# Ranking replacements in a minibinder against a SUKH-3 domain containing protein

Our target is a SUKH-3 domain containing protein: MRFPEQVAAVLREAGWAPGRRDEERARRWGLELSAYASWDGRQHTFFAAAYDALAEFGGLAVKQSGPGAEVARSPFTLDPTRALHTAGTLAEFGRLLGTRLFPLGEEDDGTAYLAIDEGGRVFALDHAGEWYLGASIDEALVTLVTGRRPARVREDGTWAAPAEPAAEAGPAEQAESEASA

Our starting minibinder is: GLEPATPEQVADVTPEELAHYRRVYRRYLRRERGPGVDPDAPVTDEEVLRFVAYSRRHPIFQEVERYLRAQ

The two are predicted to dock like this:
């Protein structure tokens, strides 16, 4: 349905259920994070996509490990205060993307930070770069829970589209399919 | 293949920072190597320092590093 059963089971184990919403907590996080200022005065800006994602999924901690479909699965916690200190980093990355970003949480005890942009796209940021997790919080949760390989964000703010079945005009292409186009 | 770090590139890494970067490097390996990677496989300090030298060239993440060091 909304999630593959494998993903839904993991989310339910962490405390998610259809219809889950805690709007008051999402509002409080918006206020708390917006009040933080980095060393150079940058601040988080709260917006609807961040509110909606946090109201439904905020507070979940997924304790997972072991092999995934393409990469090992990392545990993650959807608590934006875990990424409070990233305001300048998200402002810089947002400038590259042409959008604002707001924290969602962290992976693996602070080895990466999760953020959502104004259009609902979700990214991870770590010491090796910036990574596209999905076009929505739903897709990003599938990526994280199944261990799909995230796309690296390039220096021009683009990334390779997720793998798709061979098609005449697909945005992400397999080499033999493109040769016939 | 990360390039070897020069001593100058990593001279300021403290033991506490090295422990943190070891965890980050293991995450990087899990992302690069695929689904069967042992998340606790041993890694050498030299490997981690190569990764530190590599990661410091990412300007966006440099603010996070500055924040951690000010704590």
């Amino acid at each position: 349905m909304r999630f593959p059963e494998q993903v839904a089971a993991v989310l339910r184990e962490a405390g998610w259920a259809p219809g889950r919403r805690d709007e008051e907590r999402a509002r409080r996080w918006g206020l708390e994070l917006s009040a933080y200022a980095s060393w150079d005065g940058r601040q988080h800006t709260f917006f609807a996509a961040a509110y909606d994602a946090l109201a439904e999924f905020g507070g979940l901690a997924v304790k997972q490990s072991g092999p995934g479909a393409e990469v090992a699965r990392s545990p993650f916690t959807l608590d934006p205060t875990r990424a409070l200190h990233t305001a300048g980093t998200l402002a810089e990355f947002g400038r590259l993307l042409g959008t604002r970003l707001f924290p969602l949480g962290e992976e693996d005890d602070g080895t990466a930070y999760l953020a959502i942009d104004e259009g609902g796209r979700v990214f991870a940021l770590d010491h090796a770069g910036e990574w596209y997790l999905g076009a929505s919080i739903d897709e990003a949760l599938v990526t994280l829970v199944t261990g799909r390989r995230p796309a690296r964000v390039r220096e021009d703010g683009t990334w390779a589209a997720p793998a798709e079945p061979a098609a005449e005009a697909g945005p992400a292409e397999q080499a033999e399919s493109e040769a016939s186009a | 293949g990360l390039e070897p770090a020069t001593p100058e590139q990593v001279a300021d890494v403290t033991p506490e920072e090295l422990a943190h970067y070891r965890r980050v490097y293991r995450r990087y390996l899990r992302r690069e190597r695929g689904p069967g990677v042992d998340p606790d496989a041993p890694v050498t300090d030299e490997e981690v320092l190569r990764f530190v030298a590599y990661s410091r060239r990412h300007p966006i993440f440099q603010e996070v590093e500055r924040y951690l060091r000010a704590q």

Every structure and effect here is computed rather than measured, and comes from comparing predicted interfaces.

## Trial 1: F51Q

We begin in the binder's second helix, where F51 rests against the target's H127 and A128, and replace it with glutamine. This is predicted to be strongly deleterious. No reliable pose emerges, so we can only infer that a flexible amide is a poor substitute for the ring. The starting design remains our template, the best design so far.

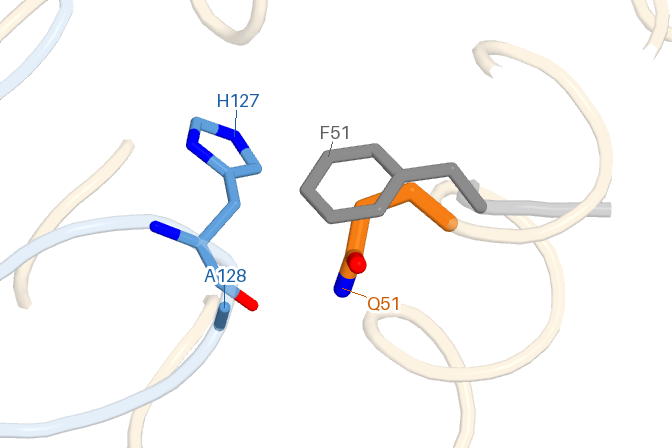
F51Q laid onto the earlier pose, with the old side chain gray, the new one orange, and target H127 and A128 blue. Dashes in these pictures mark polar contacts in a single prediction; the text follows the consensus of the predictions, so the two can differ.

## Trial 2: Y54V

One turn along, binder Y54 lies against target A128. With valine here, the design ranks worse, and we keep tyrosine. The variant's placement is uncertain, but a short, branched side chain may fail to reach the target's loop, and valine generally suits helices less well.

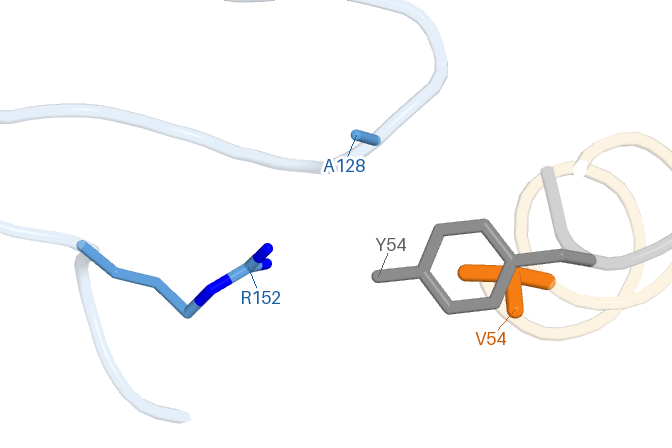
Y54V with target A128 and R152.

## Trial 3: E63S

In the binder's third helix, E63 hydrogen-bonds to the backbone of target G88 and T89 and to the T89 side chain. Shortening it to serine is predicted to destabilize the complex. Perhaps this particular template relies on those bonds, or serine weakens the helix; without a dependable pose, we cannot tell. Glutamate stays.

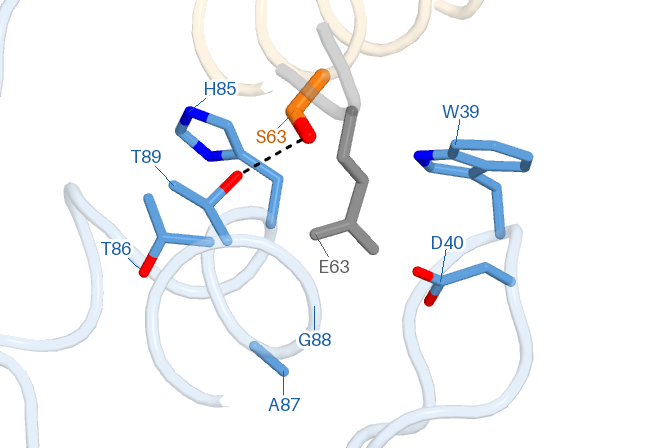
E63S with target W39, D40 and H85 through T89.

## Trial 4: F61S

Nearby, binder F61 presses against the target's Y113, L125, D126 and H127. What happens when it becomes serine? The replacement is predicted to be beneficial, and it enters the template.

S61 hydrogen-bonds to target H127, while binder Y54 and S55 gain bonds to the backbone of target A128 and H127, respectively. Binder I60 picks up target T86, though it loses F93 and its bond to T89. A small polar residue probably lets the binder settle around the H127 loop more comfortably than a bulky one.

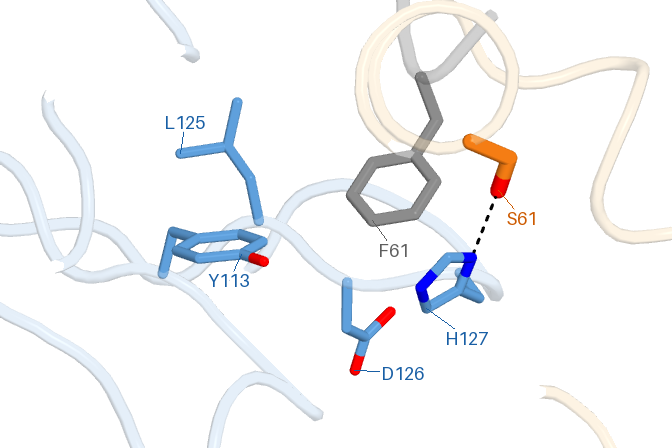
F61S with target Y113, L125, D126 and H127.

## Trial 5: F51S

We return to binder F51, now leaning on target H127, and try serine. The variant ranks far worse and cannot be placed with confidence. Since glutamine fares similarly, the position seems to need a large hydrophobic side chain, either to cover H127 or to support the binder's own fold. We keep F51.

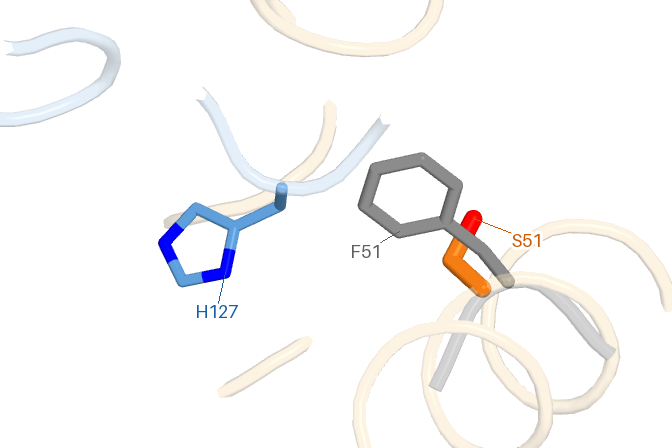
F51S laid onto the earlier pose, beside target H127.

## Trial 6: S61R

Next, binder S61, which hydrogen-bonds to target H127, becomes arginine. A large destabilization is predicted, so serine stays. We have no trustworthy pose to inspect, but crowding is plausible, since both phenylalanine and arginine rank below the much smaller serine.

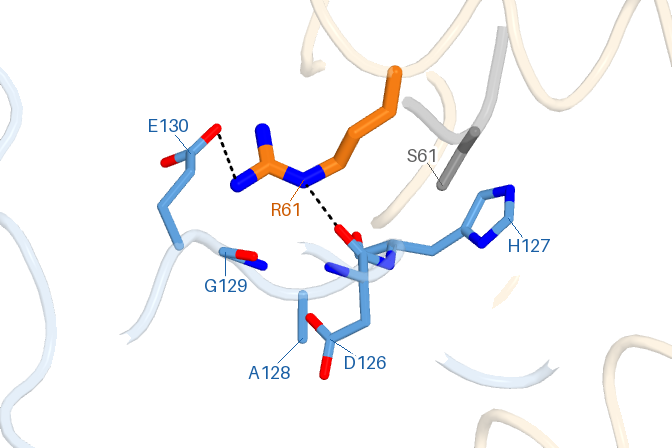
S61R with target D126 through E130.

## Trial 7: H58Y

In the loop between the binder's second and third helices, H58 touches target A128 and G129. Tyrosine here is predicted to stabilize the complex, and our template becomes F61S+H58Y.

Y58 keeps those neighbors, extends to target H127, and hydrogen-bonds to R152 and the A128 backbone. The longer ring and its hydroxyl apparently bridge two target loops, outweighing the loss of binder S55's bond to the H127 backbone.

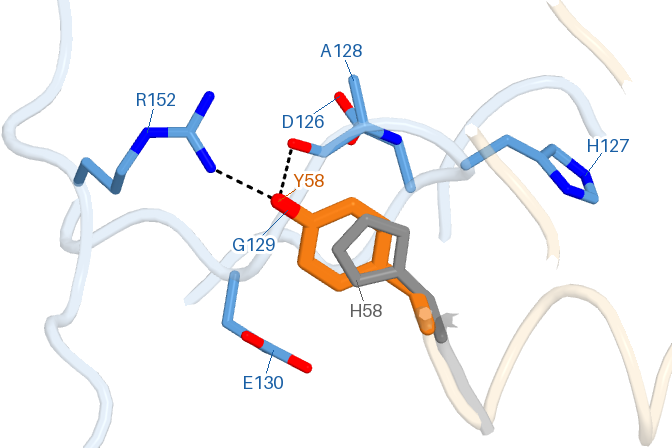
H58Y with target D126 through E130 and R152.

## Trial 8: P59N

At the start of the binder's third helix, P59 only grazes target T89, E92 and E130. Asparagine in its place is predicted to be neutral. N59 has just a glancing contact with T89 and E92, which suggests that neither residue contributes much to the interface. The template keeps proline.

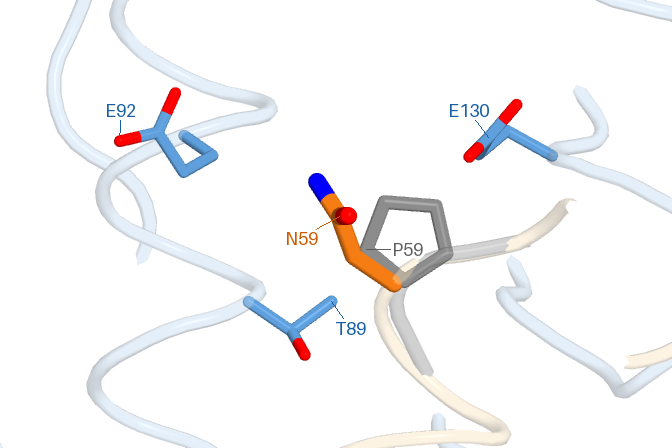
P59N with target T89, E92 and E130.

## Trial 9: Y58D

Now aspartate replaces binder Y58, which spans target H127 through G129 and bonds to R152. This ranks far worse, and we retain tyrosine. The ring's contacts vanish, and D58 sits close to the target's negatively charged E130. Lost packing and charge repulsion probably both contribute.

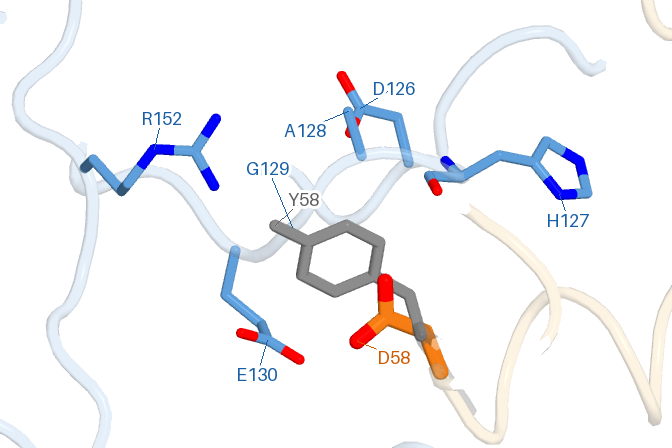
Y58D with target D126 through E130 and R152.

## Trial 10: I60R

Binder I60, in the third helix, nestles among target T86, T89, Y113 and D126. Exchanging it for arginine is predicted to be highly deleterious, so isoleucine stays. No convincing arrangement of the complex results. Even with D126 nearby, this site likely suits a compact hydrophobic group better than a long, charged one.

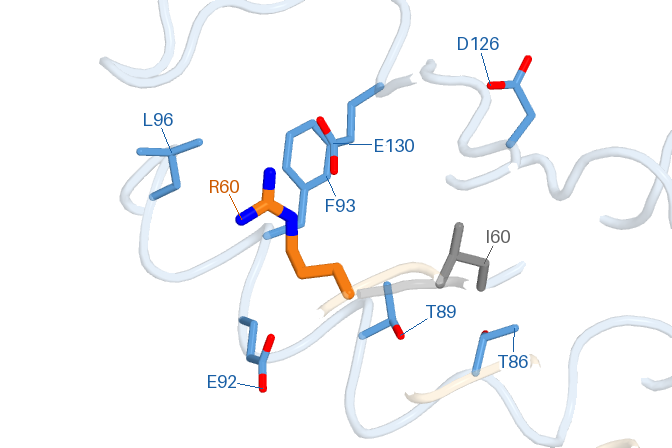
I60R laid onto the earlier pose, with target residues including T86, T89, F93 and D126.

## Trial 11: H20Y

We move to the binder's first helix, where H20 hydrogen-bonds to target H127, and put in tyrosine. The design ranks better, making the template F61S+H58Y+H20Y.

Y20 still bonds to H127, but also reaches the backbone of target G110 and lies against G110, T111 and H127. Binder R27 gains a salt bridge with target D108 as well. The larger ring seems to add packing while preserving the polar contact.

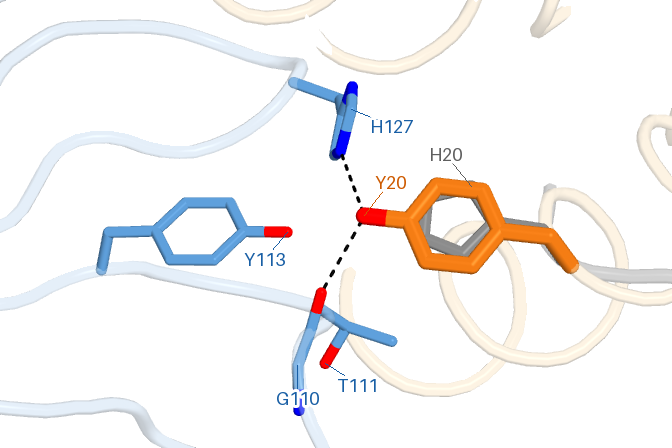
H20Y with target G110, T111, Y113 and H127.

## Trial 12: V24A

A turn further on, binder V24 sits against target T111 and H127. Trimming it to alanine is predicted to be beneficial, and we carry the replacement forward.

A24 touches the same residues, so the visible gains lie elsewhere. Binder Y20 adds a hydrogen bond to target Y113, binder S55 recovers its bond to the H127 backbone, and binder E63 packs against target T89. The smaller side chain may allow a closer fit, and alanine's preference for helices may help too.

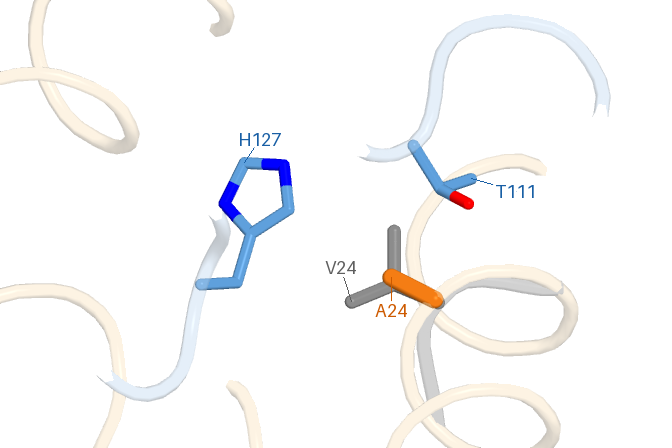
V24A with target T111 and H127.

## Trial 13: E63A

Binder E63 now contacts target T86, G88 and T89, with hydrogen bonds to G88 and T89. What does alanine do here? It is predicted to be neutral, and the template is unchanged.

A63 merely brushes target H85 and T89, and binder Y20 loses its bond to target Y113, so the contacts do not explain this tolerance. Serine's earlier penalty could reflect a different template or its weaker preference for helices.

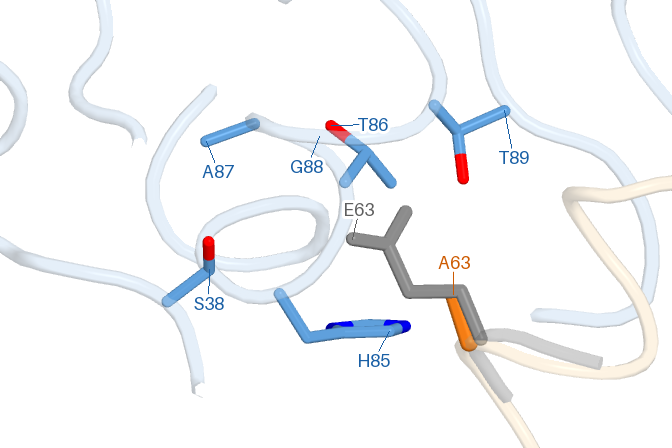
E63A with target S38 and H85 through T89.

## Trial 14: Y67F

Further along the third helix, binder Y67 rests on target H85. Phenylalanine, which lacks the hydroxyl, ranks about the same. F67 keeps the H85 contact, suggesting that the ring alone is enough for it. We stay with tyrosine.

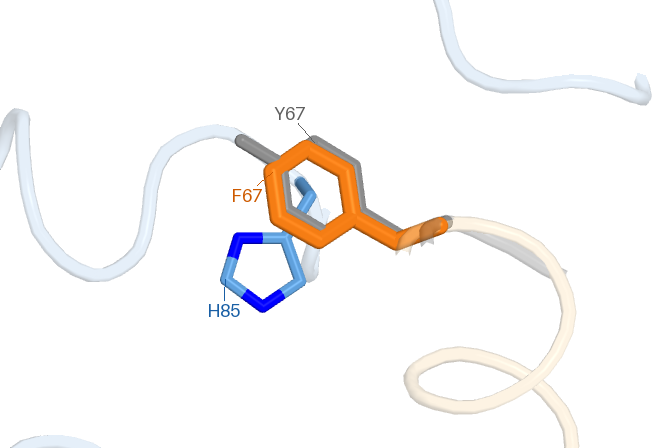
Y67F beside target H85.

## Trial 15: R66E

Its neighbor, binder R66, lies against target W39, and glutamate reverses its charge. The predicted stability of the complex hardly changes. E66 finds no lasting partner on the target, so the W39 contact appears dispensable. The template retains arginine.

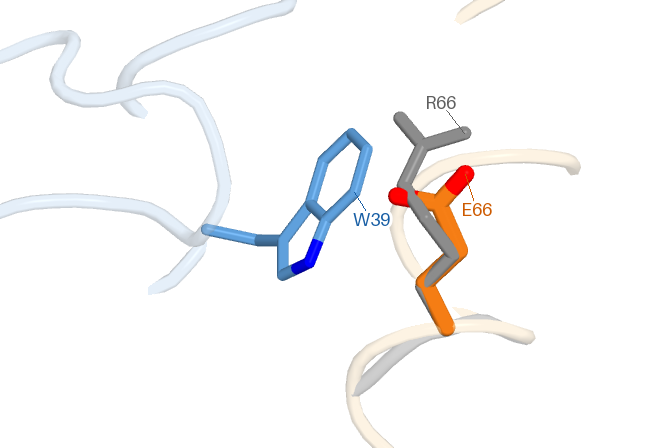
R66E beside target W39.

## What the predictions favor

The best design in this series is H20Y+V24A+H58Y+F61S, which ranks far better than the start and has a confidently predicted interface.

Its sequence is: GLEPATPEQVADVTPEELAYYRRAYRRYLRRERGPGVDPDAPVTDEEVLRFVAYSRRYPISQEVERYLRAQ

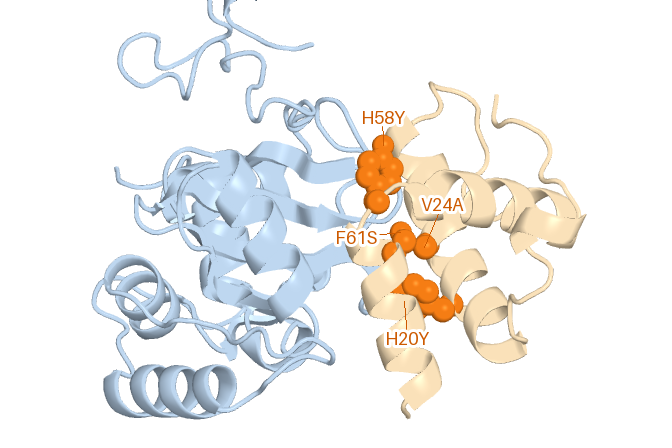
The whole final complex, with the target pale blue, the binder pale orange, and side chains that differ from the start as orange spheres.

So what does this target want from a binder? The predictions favor surrounding its H127 to G129 loop with a mix of large and small side chains. On the binder, that means aromatic rings at 51 and 54, and tyrosines at 20 and 58, where they can both pack and hydrogen-bond. Small residues are preferred alongside them: alanine at 24 and serine at 61. Hydrophobic I60 covers the adjoining target surface around T89 and Y113.

In the modelled complex, binder R27 also pairs with the target's acidic E107, D108 and D126, and binder R30 with D108, although no trial tests either arginine. Binder positions 59, 66 and 67 tolerate the replacements tried. Position 63 accepts alanine in the final template, though serine ranks worse in the starting one.

The predictions argue against polar residues at binder position 51, valine at 54, arginine at 60, bulk at 61, and a negative charge at 58, close to the target's E130.